The target is a PPOX class F420-dependent enzyme from Actinomycetes: MTTITAEKVRSFLDEGGRTGKVGYLGLDGRPLVVPVWFARDGDRIVFNTSADSAKATAIARDPRLAMCVDEQSGRTFVQIQGSAETTAEQAEVLRVATTVAARYVGAEKAERVGGKIAGPGQLAVYLRPTRVVTSGDLSE

The starting design is a 72-residue minibinder: SLEELIEYFLEQKDSFESDEDFQIFAAAYLLQNLGGRPASKVIKKLSKEEKKILKEVLKKFGLYQKEYEKAF

Predicted starting complex, target first:
């Protein structure tokens, strides 16, 4: 069974620069997809968003999410299906923002950039996978 | 509010060592919170200085929309 902690999948998700295309159900039931900065945090996917964002509003009503992480050639991908939990706890919002930022700006800048992302009204979002689908090159 | 999110990230410009670092942060902040597309009515309320900064970020990352020309 494929998990986000399996070595090939983990390595692909941890490689920097890739955005996650997060899919969610809007308030009127429309499927919506937007890119986000994310990180793998153990067996979960994490990212930040404002409590006022469309994503946060949708998650509060229906926590089901999907995320697809792909690469430029179009051959390799990971699709993660699961449910989201959120917290406004300041320490967690900052920890998640710093973890996510490190993946894109590097460890040296992560605290400064993460601290700015963790501004007023921000949430940490935890996507707990229930199913992971990958391209064939990651399933082996 | 959405206006407060825009003002917040624009206010962070001077806390970065380089303009490039600020612009990377600003693009990420727009994606995470606004889907990369601030509304034209929010843009119209910004000061000249704020509009200049936002326009540069939007253009650099391919987020600038033709309909924004009336708001800027």
């Amino acid at each position: 069974m494929t998990t986000i902690t399996a070595e090939k999948v983990r390595s692909f998700l941890d490689e920097g620069g890739r955005t996650g295309k997060v899919g969610y159900l809007g308030l009127d039931g429309r499927p919506l997809v937007v890119p986000v900065w994310f990180a793998r945090d153990g067996d979960r996917i994490v990212f930040n968003t404002s409590a006022d964002s469309a994503k946060a509003t949708a998650i509060a009503r229906d926590p089901r999410l999907a995320m697809c992480v792909d690469e430029q050639s179009g051959r390799t991908f990971v699709q993660i299906q699961g449910s989201a939990e959120t917290t406004a706890e300041q320490a967690e919002v900052l920890r998640v923002a710093t973890t996510v930022a490190a993946r894109y700006v590097g460890a040296e800048k992560a605290e400064r950039v993460g601290g700015k992302i963790a501004g007023p009204g921000q949430l940490a979002v935890y996507l707990r996978p229930t199913r992971v689908v990958t391209s064939g090159d990651l399933s082996e | 509010s959405l206006e407060e999110l825009i003002e917040y990230f624009l206010e962070q410009k001077d806390s970065f060592e380089s303009d490039e670092d600020f612009q990377i942060f600003a693009a990420a902040y727009l994606l995470q919170n606004l889907g990369g597309r601030p509304a034209s009515k929010v843009i119209k309320k910004l000061s000249k200085e704020e509009k200049k900064i936002l326009k540069e970020v939007l253009k650099k990352f391919g987020l600038y929309q033709k309909e924004y020309e009336k708001a800027f």

The site on the target combines strand residues, including Val36, Trp37, Asn48, Ser50 and Gln122, with a helical stretch carrying Lys109, Arg112, Lys116 and Ile117. All structures and binding effects described here are inferred by computation, and none has been measured. Each step makes one or more swaps in the parent sequence, meaning the best binder so far, and is judged against it.

What does F16Y + D21A do to the starting design?

Prediction: The pair is disfavored by the calculation. It adds a hydroxyl to the binder's loop residue Phe16 and removes a negative charge from helix 2. Neither design has a reliable placement on the target, so contacts cannot explain the drop.

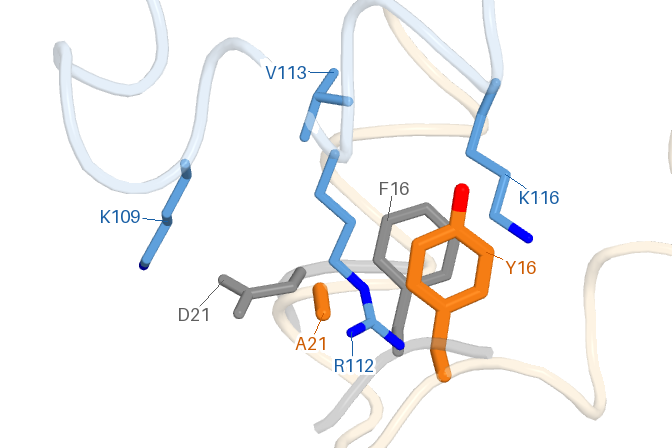
F16Y + D21A near target Lys109, Arg112, Val113 and Lys116, with old side chains in gray, new ones in orange and target residues in blue. These views use one predicted model apiece and draw its polar contacts as dashes; some don't hold up in repeat predictions, and the text doesn't count them.

How does A27Y fare in the binder's helix 2?

Prediction: The swap is predicted to be tolerated, with no real change. A methyl group becomes a large aromatic side chain, but the binder's position stays uncertain and the parent sequence is kept.

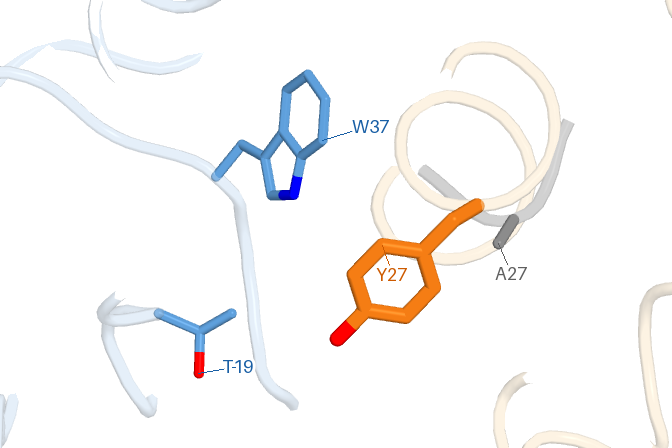
A27Y with target Thr19 and Trp37.

What about R37K + A39S, in a binder loop?

Prediction: This variant is inferior by the score. Lysine keeps the positive charge and serine adds a hydroxyl. With no dependable model of either complex, the cause remains open.

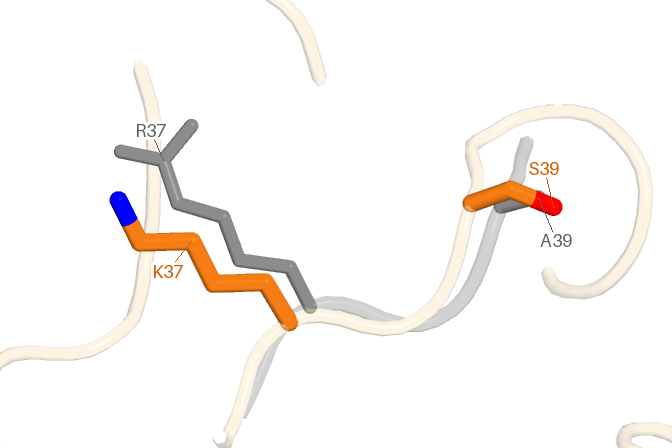
R37K + A39S, with no target residue close enough to draw.

What happens with D19Y, early in helix 2?

Prediction: It is strongly favored by the calculation and enters the parent sequence. The binder now takes a well-defined position on the target, although its Tyr19 makes no consistent contact there. Replacing a charge with a ring in this acidic stretch may influence how the helix sits, but the contacts do not explain the gain.

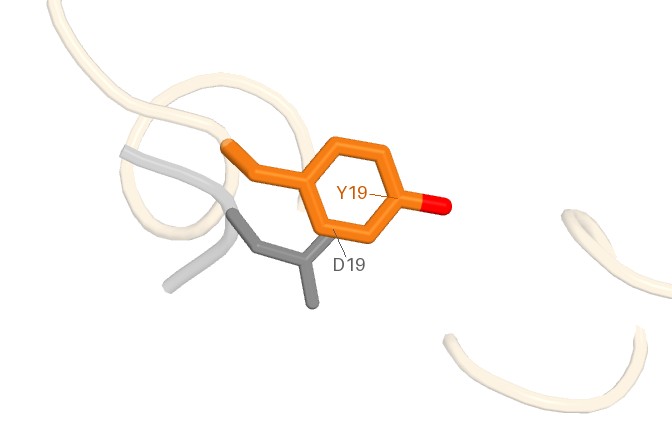
D19Y, with no target residue near enough to show.

Where does D21S + L31I leave the design?

Prediction: The combination is predicted to be very damaging. In the parent sequence, Asp21 forms a salt bridge with target Lys109, and Leu31 rests against target Pro35, Val36 and Trp37. The variant can no longer be placed reliably. Serine lacks the charge and isoleucine branches closer to the backbone, so either swap could be responsible.

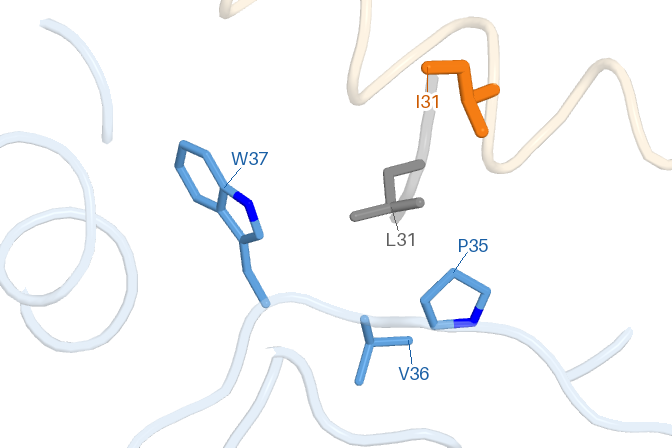
L31I overlaid on the earlier design's pose, beside target Pro35, Val36 and Trp37.

How does the binder respond to L2E, at the start of helix 1?

Prediction: L2E is superior by the score and is carried forward. Neither side chain holds a steady contact with the target, so the reason is uncertain. Glutamate generally suits the amino end of a helix, where its charge complements the helix dipole, and that may apply here.

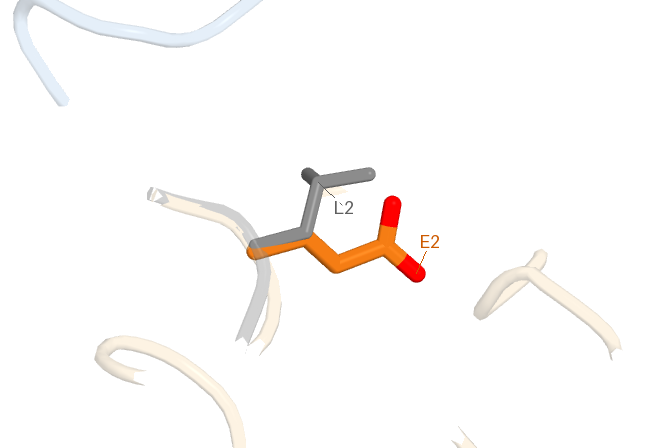
L2E, with no target residue within drawing range.

What comes of S15A + Q32M?

Prediction: The calculation heavily disfavors it, and the binder loses its defined placement. Binder Ser15 only grazes target Arg112 and Lys116 in the parent sequence. Binder Gln32, however, nestles against target Val36, Trp37 and Asn48, hydrogen bonding to the backbone of the last two and to the Asn48 side chain. Methionine cannot reproduce those bonds, making it the likelier cause, though this step does not separate the swaps.

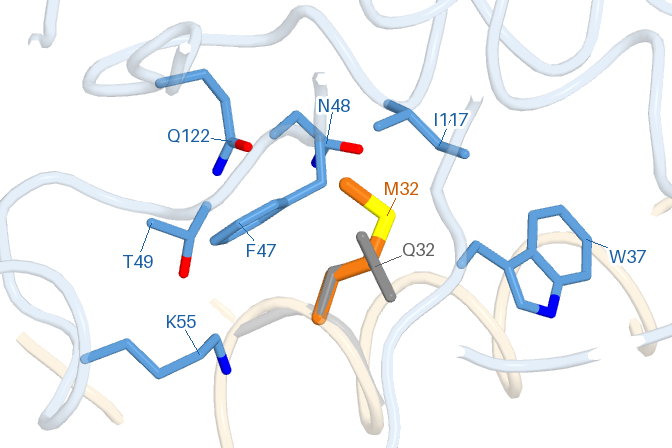
Q32M overlaid on the earlier design's pose, among target residues including Trp37, Asn48, Thr49 and Lys55.

What is the effect of N33Q, in helix 2?

Prediction: The result is far inferior by the score. Binder Asn33 lies against target Ser50 and hydrogen bonds to its backbone and to target Gln122. With glutamine, no trustworthy arrangement emerges. The amide is the same but reaches one carbon farther, which suggests that this spot demands a particular length.

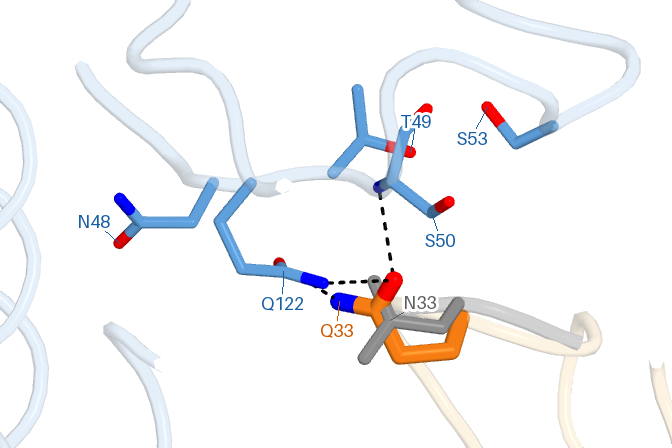
N33Q with target Asn48, Thr49, Ser50, Ser53 and Gln122.

How does F9I + A27Y compare with the parent sequence?

Prediction: Together they are predicted to be advantageous, and both are kept. Binder position 9, in helix 1, has no lasting target contact before or after. Tyr27 leans on target Trp37, where Ala27 had no steady partner. Binder Ile24 also comes to rest on that ring and Tyr29 gains a hydrogen bond to target Gln122, while Gln12 stops packing against target Lys116.

Covering the tryptophan is a plausible benefit. Still, A27Y alone made no difference in the starting design and F9I is untested alone, so the credit belongs to the pair.

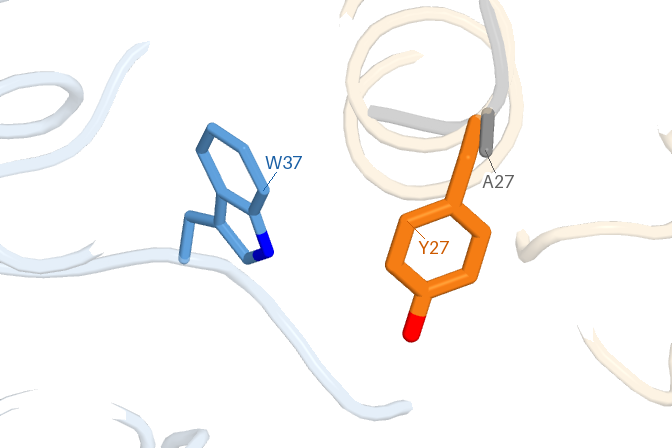
A27Y beside target Trp37.

What follows from Y8R, in helix 1?

Prediction: Arginine is disfavored by the calculation. Binder Tyr8 lies across target Lys116, Gly119 and Pro120 and hydrogen bonds to the Lys116 backbone. Arg8 trades all this for a bond to the backbone of target Pro120, and binder Tyr29 loses its bond to target Gln122. New packing by Gln12 on target Lys116 and Leu31 on target Trp37 apparently does not make up for the missing ring.

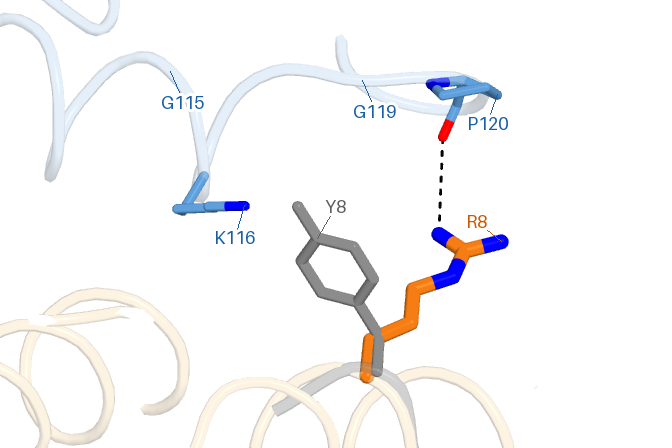
Y8R with target Gly115, Lys116, Gly119 and Pro120.

And Y29Q, in helix 2?

Prediction: This swap is predicted to be severely damaging. Gln29 still touches target Ile117 but lacks the tyrosine's hydrogen bond to target Gln122. In the binder's helix 1, Leu5 also loses its packing on target Ser50, as does Tyr8 on target Lys116. The long, rigid tyrosine may therefore help seat both helices.

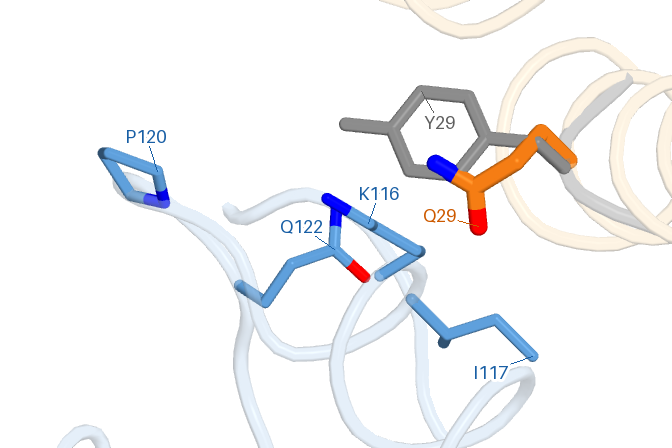
Y29Q with target Lys116, Ile117, Pro120 and Gln122.

What does Y8N do?

Prediction: It comes out inferior by the score. The short Asn8 keeps no stable target contact, and the bond from binder Tyr29 to target Gln122 again disappears, although Gln12 regains its packing on target Lys116. A long and a short polar replacement both fall behind, suggesting that this patch prefers a flat ring.

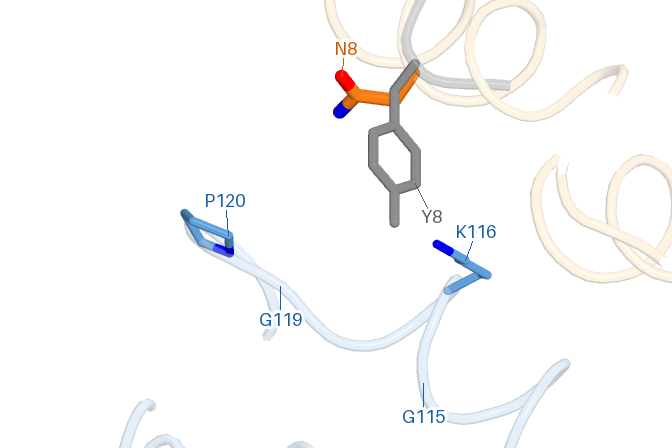
Y8N with target Gly115, Lys116, Gly119 and Pro120.

How does I24Y + N33Q turn out?

Prediction: The pair is strongly disfavored by the calculation. In the parent sequence, Ile24 touches target Trp37 and Asn33 bonds to target Ser50 and Gln122, whereas the variant has no settled position. N33Q was already very costly alone, so little can be concluded about Tyr24.

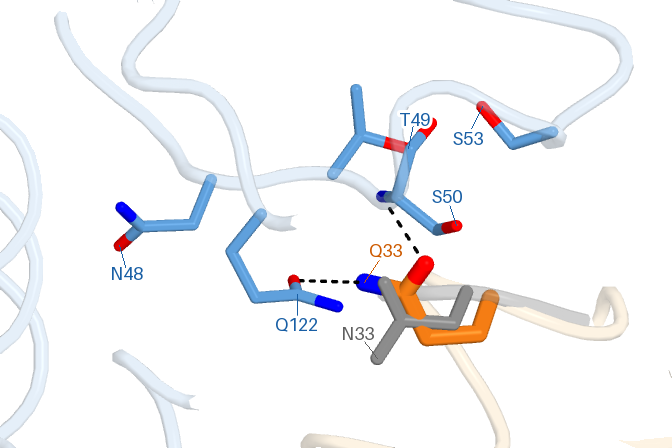
The N33Q swap of this pair, with target Asn48, Thr49, Ser50, Ser53 and Gln122.

What happens when helix 2 takes F25E?

Prediction: By the score, the variant is far inferior. Binder Phe25 presses against target Lys116 and Ile117, and with glutamate the modelled complex becomes unreliable. An acid might seem a natural partner for lysine, but lysine's hydrocarbon stem and the neighboring isoleucine probably call for a nonpolar surface.

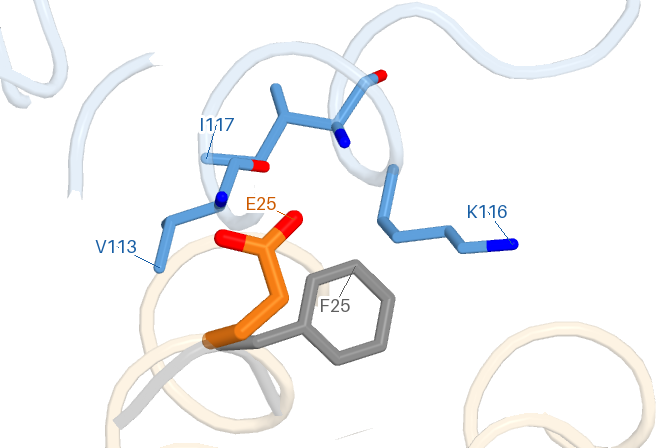
F25E overlaid on the earlier design's pose, near target Val113, Lys116 and Ile117.

How is Q32H received?

Prediction: Histidine is predicted to be highly damaging. It keeps much of what binder Gln32 does, including packing on target Val36 and Trp37, bonds to the target backbone at Trp37 and Asn48, and bonds from its own backbone to target Thr49 and Lys55. However, the packing and side-chain bond with target Asn48 vanish, while Tyr27 parts from target Trp37 and Leu31 from target Val36. The ring seems a poor fit where a slender amide sat.

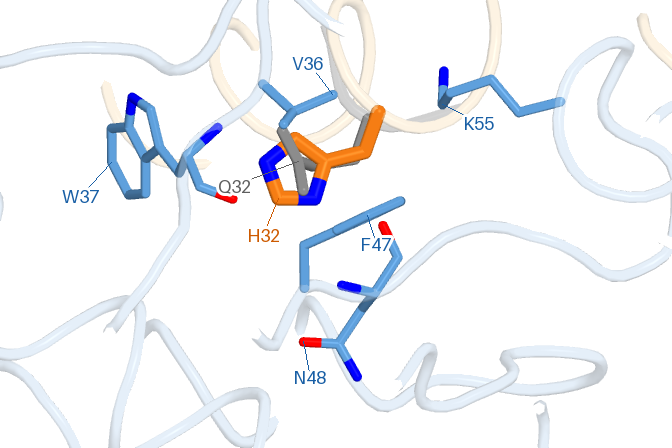
Q32H with target Val36, Trp37, Phe47, Asn48 and Lys55.

What about S15W, in the loop after helix 1?

Prediction: The calculation disfavors it. Binder Ser15 now uses its backbone to hydrogen bond with target Arg112. Trp15 packs against target Arg112 and Lys116 but gives up that bond, and binder Phe16 loses its own contact with the arginine. The added bulk may shift the loop.

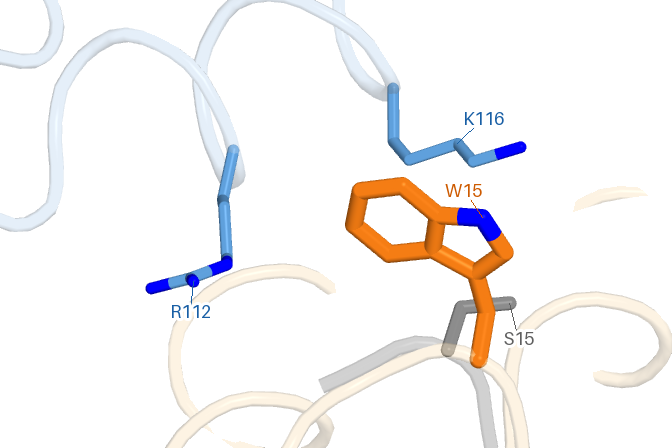
S15W with target Arg112 and Lys116.

What does S15Q do at the same position?

Prediction: Glutamine is predicted to be tolerated, about level with serine, so the parent sequence stands. Gln15 retains the backbone bond to target Arg112 and adds packing on target Lys116. Preserving the loop's existing contacts appears to matter more than adding new ones.

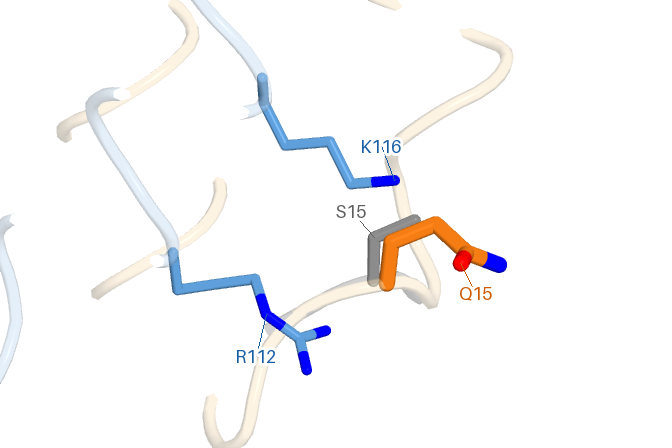
S15Q with target Arg112 and Lys116.

The best design overall, far superior to the start by the score, carries L2E + F9I + D19Y + A27Y: SEEELIEYILEQKDSFESYEDFQIFAYAYLLQNLGGRPASKVIKKLSKEEKKILKEVLKKFGLYQKEYEKAF

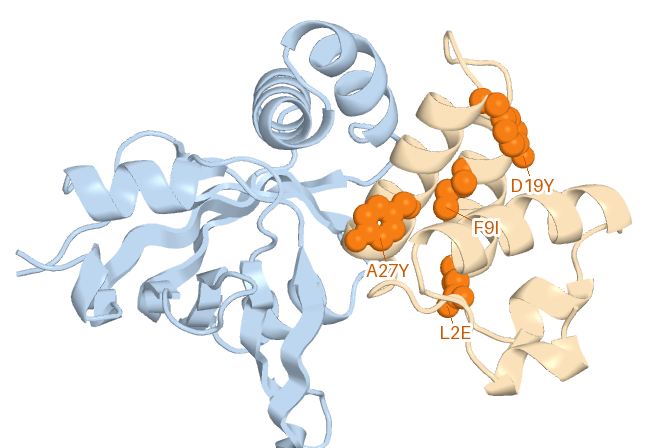
The whole final complex, with the target in pale blue, the binder in pale orange and side chains that differ from the start as orange spheres.

For this target, the predictions favor a binder whose helix 2 pairs closely fitted amides with nonpolar packing. They prefer glutamine at position 32, bonding to target Trp37 and Asn48, and asparagine at 33, bonding to target Ser50 and Gln122. Nearby, binder Ile24, Tyr27 and Ala28 cover target Trp37, Leu31 meets target Pro35 and Val36, and Asp21 pairs with target Lys109, although their separate contributions are unresolved.

Aromatic side chains are favored at binder positions 8, 25 and 29, facing the target from Lys116 to Gln122. At position 15, serine or glutamine preserves the backbone bond to target Arg112. Away from the contacts, the predictions also favor Tyr19 and Glu2 in the binder. They argue against changing the length or shape of the two amides, replacing those three aromatics with charged or amide side chains, and crowding position 15 with a bulky ring.